Antibody substitutions against an S1-like domain-containing protein

The target is an S1-like domain-containing protein from the Parcubacteria group: MNEKEPVVYGTVMEVLPNTLFRVVLDGATEPIIAYLAGKMRKFRIRVLIGDKVELITDPYGGRARITRRKTESSGSGPRPARRRK

The starting antibody Fv, numbered sequentially along each chain: VH: EVQLLESGGGLVQPGGSLRLSCAASGFTYKNYVDSWVRQAPGKGLEWVSSIISTSGSIYYADSVKGRFTISRDNSKNTLYLQMNSLRAEDTAVYYCARDQMFLYKSPGNVAVWGQGTTVTVSS VL: QAVLTQPASLSASPGASASLTCTLRSGLDVEFYAVYWYQQKPGSPPQYLLRYYSDSLKQQGSGVPSRFSGSKDASANAGILLISGLQSEDEADYYCMIGLDSKKVFGGGTKLTVL

Structure prediction before any mutation:
């Protein structure tokens, strides 16, 4: 509710060990590293390659925090590279 | 280009207060962070506090929480540091710095420092 | 353990190269952080040199010569500032910084002496 930082959007390009993700932000060519916000982990929300996500970035280029998975990207139908759980 | 000019330093006794100012002039890019960074005599750089331009989020070093207050007056393009309950270990040159947020492009320098203002706390 | 560790001093000859390290403590991975570098000469404020996240996400400060460059050594968990073609004016203190939980964290600084 009281989100002070502007959110940014990106696409998950890789799932990494320790619940980390390589994400390319909209308008960027190189990925950054992100982790799931505690709320997403608490509700066991899975994030897969190709998912569109909302993030809050560190202003100095530290790890970003994924705050939301966009439902339209998950409703776009099956993807060939989608990981199973 | 953005230029930063600190003022308000001086000599003060322990337990006293000072208010530092940092006037910014020149072009202001949109997504930046204003910070206070201090340097004690003969020592390295120590981050003190920051304020995010867009959200207004504020962060403090543990060593100053509860004693120092950062604020901005956007109409004057001026950053402030209110320092209360000053201690001898607060003696330092205080710099203001403005950084472009990491993922935003700017045609100018992405990090600018002021010249510093000296705070001396001694009995 | 300090968050960032820099050697206190380093010496090199004019014309040579200096490699200044900024090592992150265990539990942090340098690959996940942009590393910022600053130069400070006696009696002057720090000046921004560059930041390095990756070869595609790096930025050189305005007016900073190309002989200053950033990189990372993942096996050492360190950011690297390389200064090639050393000149006497490069004698200064050099600080690294990372963002950690939206706060700035500085290294202790390295005094570079050019013989």
């Amino acid at each position: 509710m009281n989100e002070k930082e502007p959110v940014v959007y990106g696409t998950v390009m890789e799932v990494l060990p320790n619940t980390l993700f390589r994400v390319v932000l909209d308008g960027a060519t190189e990925p950054i590293i992100a982790y799931l916000a505690g709320k997403m982990r608490k509700f066991r929300i899975r994030v897969l390659i190709g998912d569109k996500v909302e993030l809050i970035t560190d202003p100095y280029g530290g790890r970003a925090r994924i705050t939301r998975r966009k439902t339209e990207s998950s409703g776009s139908g099956p993807r060939p590279a989608r990981r199973r759980k | 280009e953005v230029q930063l000019l600190e003022s308000g330093g001086g000599l003060v006794q322990p337990g006293g207060s000072l208010r530092l100012s940092c006037a910014a002039s020149g072009f202001t890019y949109k997504n930046y962070v204003d910070s206070w960074v201090r340097q004690a005599p003969g020592k390295g750089l120590e981050w003190v506090s920051s304020i995010i331009s867009t959200s207004g989020s504020i962060y403090y070093a543990d060593s100053v929480k509860g004693r120092f207050t950062i604020s901005r007056d956007n109409s004057k393009n001026t950053l402030y540091l209110q320092m209360n309950s000053l201690r001898a270990e607060d003696t330092a040159v205080y710099y203001c710095a403005r950084d472009q947020m990491f993922l935003y492009k700017s045609p100018g320098n992405v990090a600018v420092w002021g010249q510093g203002t000296t705070v001396t706390v001694s009995s | 353990q300090a968050v960032l560790t820099q050697p206190a001093s380093l010496s090199a000859s004019p014309g040579a190269s200096a490699s200044l390290t900024c090592t992150l403590r265990s539990g942090l991975d340098v690959e996940f952080y942009a590393v910022y570098w600053y130069q400070q000469k006696p009696g002057s404020p720090p000046q921004y040199l560059l930041r390095y996240y990756s070869d595609s996400l790096k930025q050189q400060g305005s007016g900073v010569p190309s002989r200053f460059s950033g990189s990372k050594d993942a096996s050492a968990n360190a950011g690297i500032l390389l200064i090639s073609g050393l000149q006497s004016e490069d004698e200064a203190d050099y600080y690294c910084m990372i963002g950690l939980d939206s706060k700035k964290v500085f290294g202790g600084g390295t005094k570079l002496t050019v013989l």

All structures here are modeled, so read every effect on binding as a prediction rather than a measurement.

1. What do light p.Tyr36Ala and light p.Gly99Tyr do to the starting design? Result: The mutant ranks far lower, and the start remains the current lead. Light Tyr36 rests against target Tyr60, while light Gly99 grazes target Asp58, Tyr60 and Gly62. The mutant has no reliable pose, but removing one ring and inserting another may both cost packing and crowd this target loop.

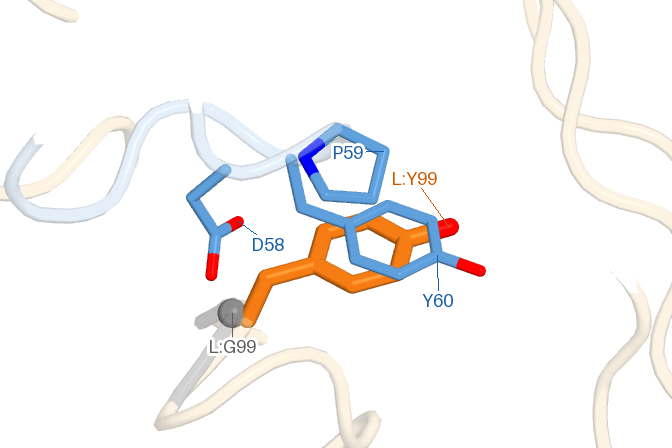
Light p.Gly99Tyr is overlaid on the earlier pose near target Asp58, Pro59 and Tyr60, with the old residue gray, the new orange and the target blue. Only one of the repeated predictions is pictured each time, with dashes for its possible hydrogen bonds; a bond that most other predictions lack is treated as absent in the text.

2. What follows from heavy p.Asp99His and heavy p.Met101Glu? Result: The pair is predicted to be beneficial and enters the current lead. These CDR-H3 positions still pack against target Tyr60 and Pro59, respectively. Elsewhere, light Tyr36 gains a hydrogen bond to the target Tyr60 backbone and heavy Ser55 meets target Pro6, while light Ser102 leaves target Pro59. Histidine may suit an aromatic neighbor better than aspartate does, though neither substitution is tested alone.

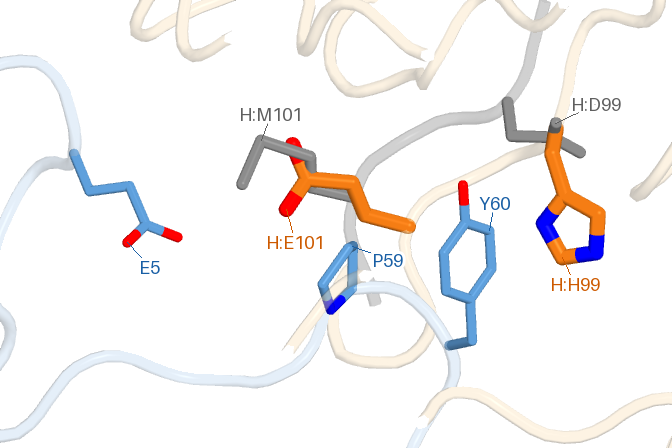
Heavy p.Asp99His and p.Met101Glu appear with target Glu5, Pro59 and Tyr60.

3. How does heavy p.His99Phe fare with light p.Ala34Trp? Result: This mutant is predicted to bind far worse and is set aside. In the lead, heavy His99 touches target Tyr60, and light Ala34 forms a backbone-to-backbone hydrogen bond with target Gly61. So close an approach probably leaves little room for tryptophan, although the mutant's placement is too uncertain to show it.

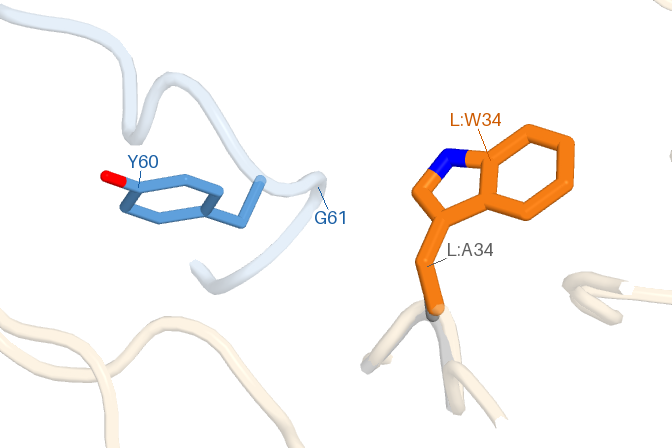
Light p.Ala34Trp is overlaid on the earlier pose beside target Tyr60 and Gly61.

4. What about heavy p.His99Trp with light p.Asp101Phe? Result: The pair underperforms badly in silico, and the lead stands. Tryptophan enlarges the side chain beside target Tyr60, and phenylalanine cannot reproduce the hydrogen bond from light Asp101 to target Tyr35. Without a dependable pose, crowding at either site is only a possibility.

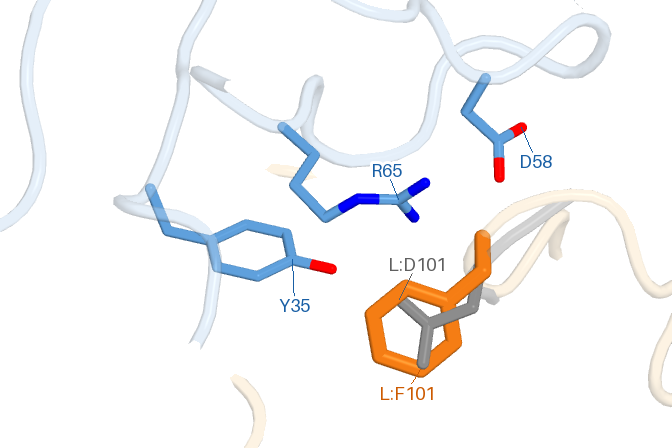
Light p.Asp101Phe is overlaid on the earlier pose near target Tyr35, Asp58 and Arg65.

5. What happens with light p.Leu100Glu and light p.Lys104Glu? Result: The mutant ranks higher and becomes the current lead. Where leucine only brushes target Asp58, light Glu100 hydrogen-bonds to it through its own backbone and forms a salt bridge with target Arg63. Light Glu104 keeps the packing against target Tyr60 and adds a hydrogen bond, and light Met97 now touches that tyrosine too. Better polar pairing along CDR-L3 plausibly explains the joint gain.

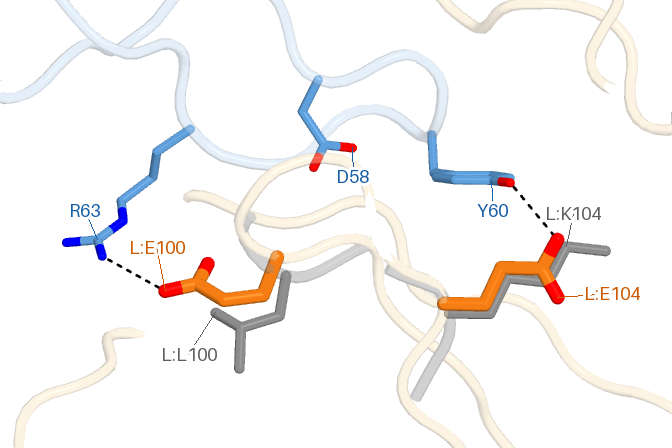
Light p.Leu100Glu and p.Lys104Glu are shown with target Asp58, Tyr60 and Arg63.

6. How do light p.Gly99Asn and light p.Asp101Trp compare with the lead? Result: They are predicted to be strongly deleterious and are dropped. Light Asp101 now pairs with target Arg65 as well as Tyr35, and tryptophan lacks the charge for that salt bridge. Asparagine adds bulk near target Asp58 and Tyr60. Either might disturb the fit, and no trustworthy pose emerges.

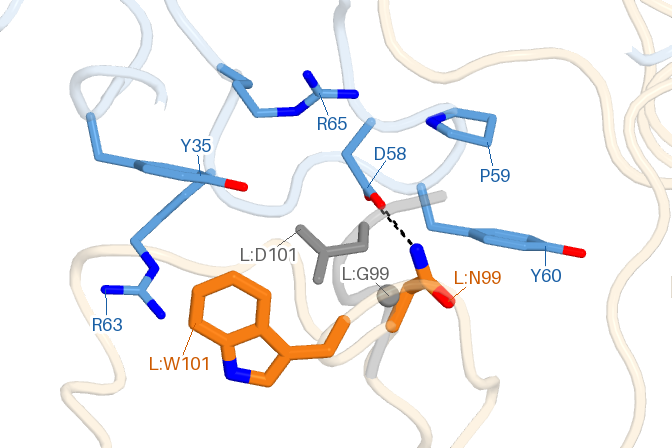
Light p.Gly99Asn and p.Asp101Trp appear among target Tyr35, Asp58, Tyr60 and Arg65.

7. What is the effect of heavy p.Ser57Asn with heavy p.Phe102Ser? Result: The mutant is predicted to bind worse, so the lead is kept. Heavy Asn57 gains packing against target Glu5. However, heavy Ser102 loses phenylalanine's packing against target Tyr60 and Gly61, along with the backbone hydrogen bond to target Pro59. Light Glu100 also loses its bond to target Asp58. The ring may help hold CDR-H3 in place.

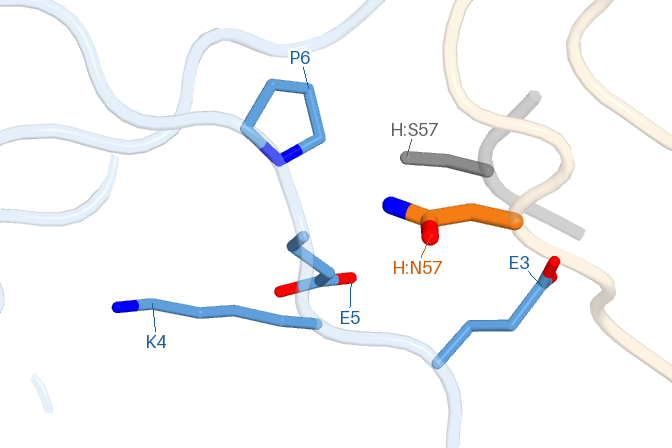
Heavy p.Ser57Asn is shown beside target Glu3, Lys4, Glu5 and Pro6.

8. Where does a mutant with heavy p.Tyr59Glu and light p.Gly99Leu rank? Result: It ranks far lower and is discarded. Heavy Tyr59 packs against and hydrogen-bonds to target Glu5, which could repel a glutamate. Leucine may also overfill the space at light Gly99. Both ideas are inferences, since the mutant cannot be placed reliably.

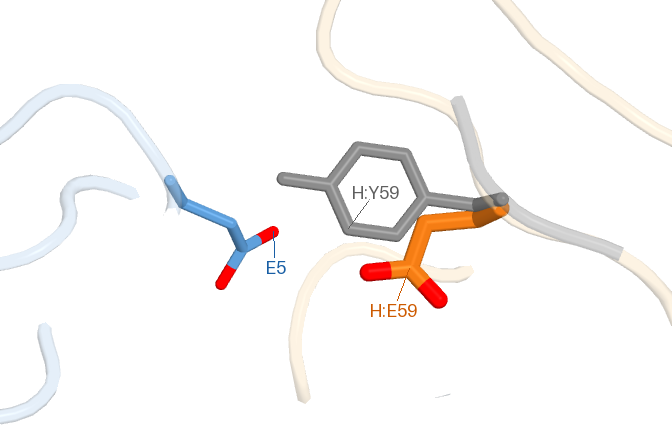
Heavy p.Tyr59Glu is overlaid on the earlier pose next to target Glu5.

9. What comes of heavy p.Tyr29Phe and heavy p.Ser57Tyr? Result: Together they are predicted to be helpful, and both join the current lead. Heavy position 29 has no persistent target contact with either residue. In CDR-H2, heavy Tyr57 lies along target Glu3, Lys4, Glu5 and Pro6, a stretch that serine hardly reaches. Light Asp101 and Ser102 also gain hydrogen bonds to target Arg65. The broad ring is the likelier contributor, though it is not tested separately.

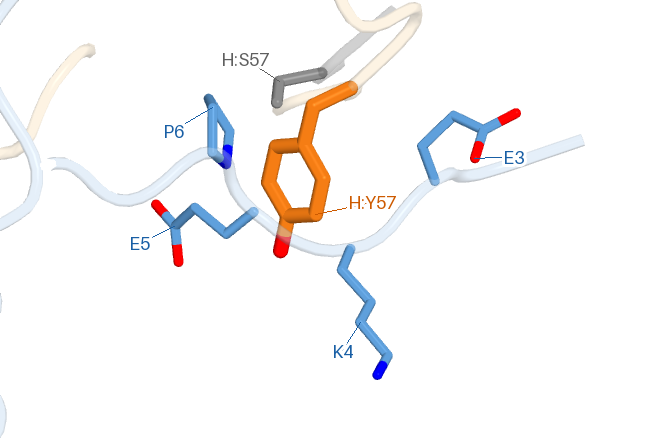
Heavy p.Ser57Tyr appears with target Glu3, Lys4, Glu5 and Pro6.

10. How do heavy p.Ser50Thr and heavy p.Tyr57Phe perform? Result: The pair is predicted to be neutral and is not adopted. Threonine preserves serine's hydrogen bond to target Tyr60, and phenylalanine covers the same target residues as tyrosine, suggesting that the ring matters more than its hydroxyl. The newly gained bonds to target Arg65 disappear, while the light Asp101 backbone bonds to target Asp58.

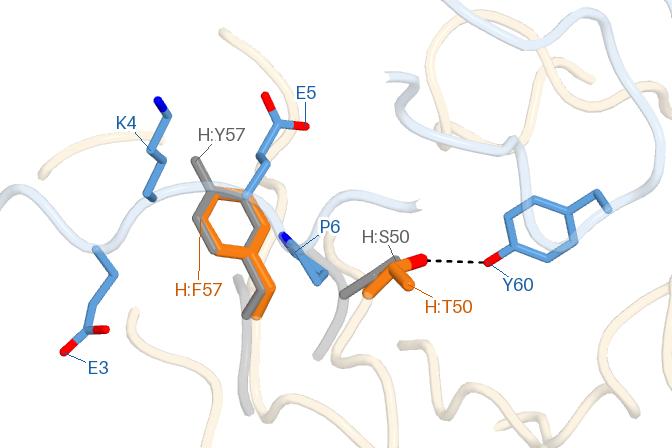
Heavy p.Ser50Thr and p.Tyr57Phe are shown with target Glu3 through Pro6 and Tyr60.

11. What do light p.Tyr33Trp and light p.Gly99Tyr bring? Result: Predicted binding is far worse, leaving the lead unchanged. Light Tyr33 lies against target Gly62 and Arg63 and hydrogen-bonds to the arginine, which tryptophan might not manage. No credible pose is available, but the loss of light Gly99 is again a suspect.

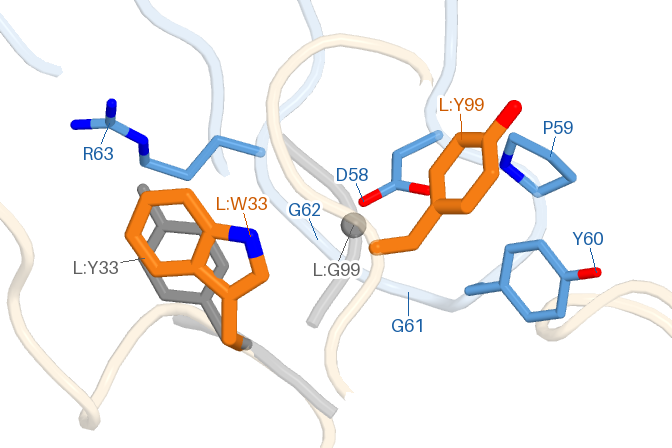
Light p.Tyr33Trp and p.Gly99Tyr appear beside target Asp58 through Arg63.

12. What happens when heavy p.Ile58Leu accompanies light p.Ser102Asn? Result: The mutant ranks about level with the lead, which stays. Neither residue at heavy position 58 steadily touches the target. Light Asn102 keeps the backbone bond to target Asp58, adds one to the target Thr57 backbone and touches target Pro59. Hydrogen bonds to target Arg65 are lost, so the changes may cancel.

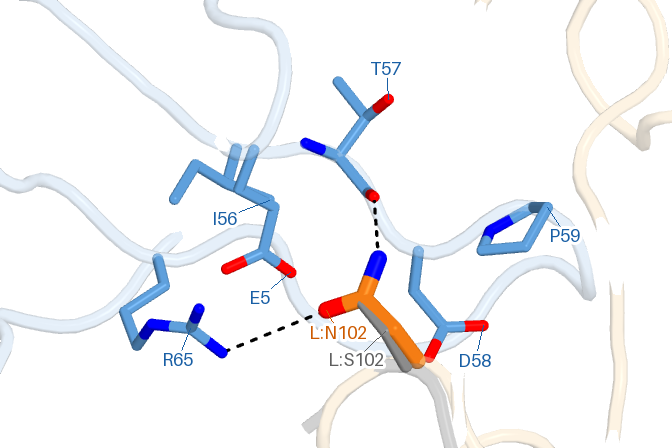
Light p.Ser102Asn is shown with target Thr57, Asp58, Pro59 and Arg65.

13. How does heavy p.Tyr57Ser fare alongside heavy p.Leu103Ile? Result: The mutant underperforms in silico and is not kept. Heavy Ser57 packs against only Glu5 of the target stretch that tyrosine covers. Heavy Ile103 gives up leucine's contact with target Thr57 and merely skims target Leu25. Reduced packing at either site could account for the decline.

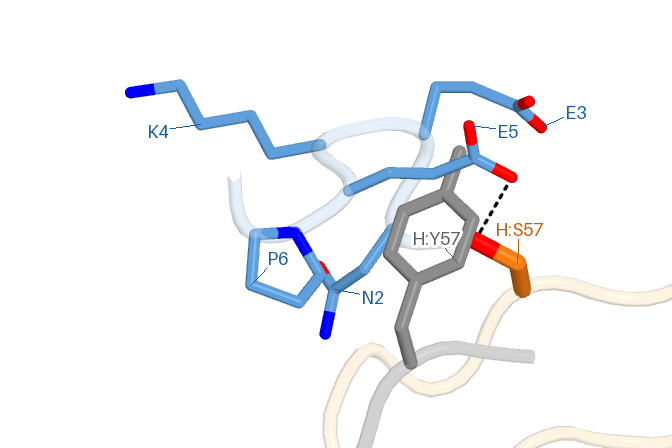
Heavy p.Tyr57Ser appears beside target Asn2 through Pro6.

14. What about light p.Asp101Gln with light p.Glu104Trp? Result: The combination is predicted to be harmless, with no gain to displace the lead. Light Gln101 loses aspartate's bonds to target Tyr35 and Arg65, including the salt bridge. Light Trp104 still packs against and hydrogen-bonds to target Tyr60, though heavy Ser50 loses its bond there. The contacts do not explain why these losses cost so little.

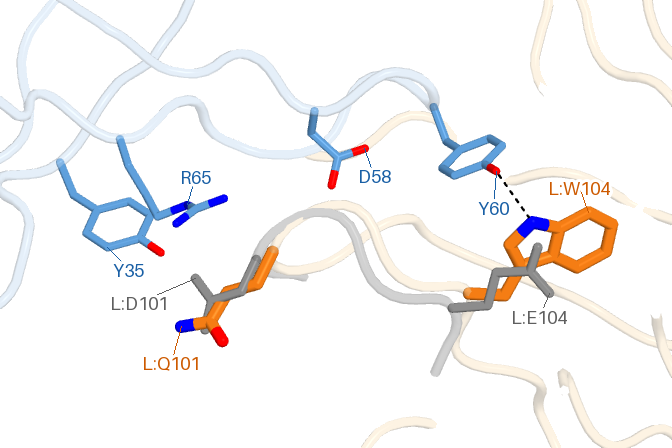
Light p.Asp101Gln and p.Glu104Trp are shown with target Tyr35, Asp58, Tyr60 and Arg65.

15. What follows from heavy p.Gln100Trp and light p.Gly99Asp? Result: They are predicted to be very harmful and are left out. Heavy Gln100 only grazes target Pro59, so tryptophan's role is unclear in a mutant with no settled pose. Aspartate at light position 99 would bring both bulk and like charge near target Asp58.

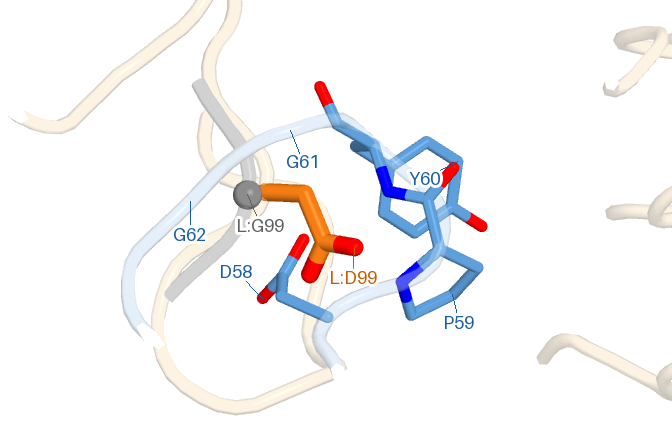
Light p.Gly99Asp is overlaid on the earlier pose near target Asp58 through Gly62.

16. Where do heavy p.Phe102Asp and light p.Gly99Tyr place the design? Result: It ranks far below the lead, which is retained. Aspartate removes the ring that lies against target Tyr60 and Gly61, while tyrosine may crowd the same loop from the light chain. The modeled complex is too uncertain to separate these effects.

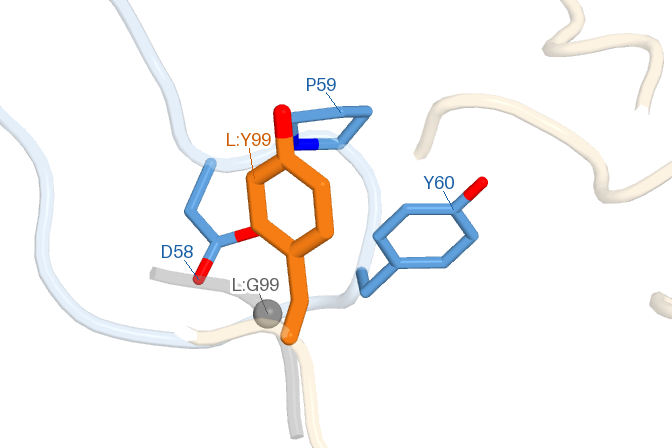
Light p.Gly99Tyr appears with target Asp58, Pro59 and Tyr60.

The best design overall is mutant 9, which ranks far higher than the start and has a confidently modeled interface. It carries heavy p.Tyr29Phe, p.Ser57Tyr, p.Asp99His and p.Met101Glu, with light p.Leu100Glu and p.Lys104Glu.

Its sequence is: VH: EVQLLESGGGLVQPGGSLRLSCAASGFTFKNYVDSWVRQAPGKGLEWVSSIISTSGYIYYADSVKGRFTISRDNSKNTLYLQMNSLRAEDTAVYYCARHQEFLYKSPGNVAVWGQGTTVTVSS VL: QAVLTQPASLSASPGASASLTCTLRSGLDVEFYAVYWYQQKPGSPPQYLLRYYSDSLKQQGSGVPSRFSGSKDASANAGILLISGLQSEDEADYYCMIGEDSKEVFGGGTKLTVL

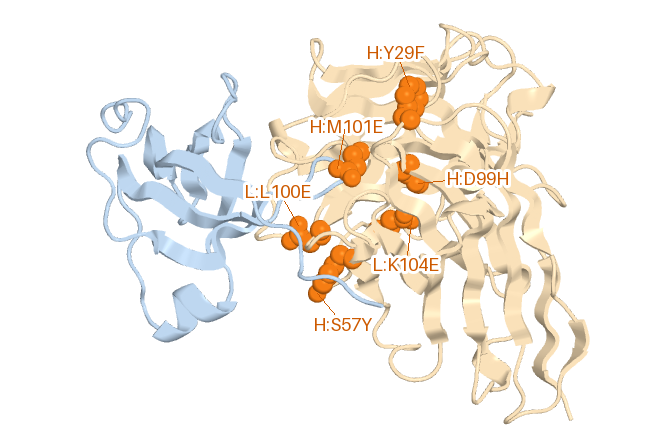
The whole final complex shows the target in pale blue and the binder in pale orange, with side chains that differ from the start as orange spheres.

The predictions favor a binder that closely encloses the target loop from Asp58 to Arg63. Heavy His99, heavy Phe102 and light Tyr36 set rings around target Tyr60. Hydrogen bonds to it come from a small hydroxyl side chain at heavy position 50 and from glutamate or tryptophan at light position 104. Acidic light Glu100 and aromatic light Tyr33 engage target Arg63. Along target Glu3 to Pro6, the models favor tyrosine or phenylalanine at heavy position 57, with heavy Tyr59 bonding to target Glu5. Light positions 101 and 102 appear to accept some polar alternatives.

Above all, the predictions favor keeping light Gly99, since every mutant that replaces it ranks far lower, although each carries a second substitution. With the same caveat, they disfavor large aromatic residues at light positions 34 and 101, rings larger than histidine at heavy position 99, and small polar replacements for heavy Phe102.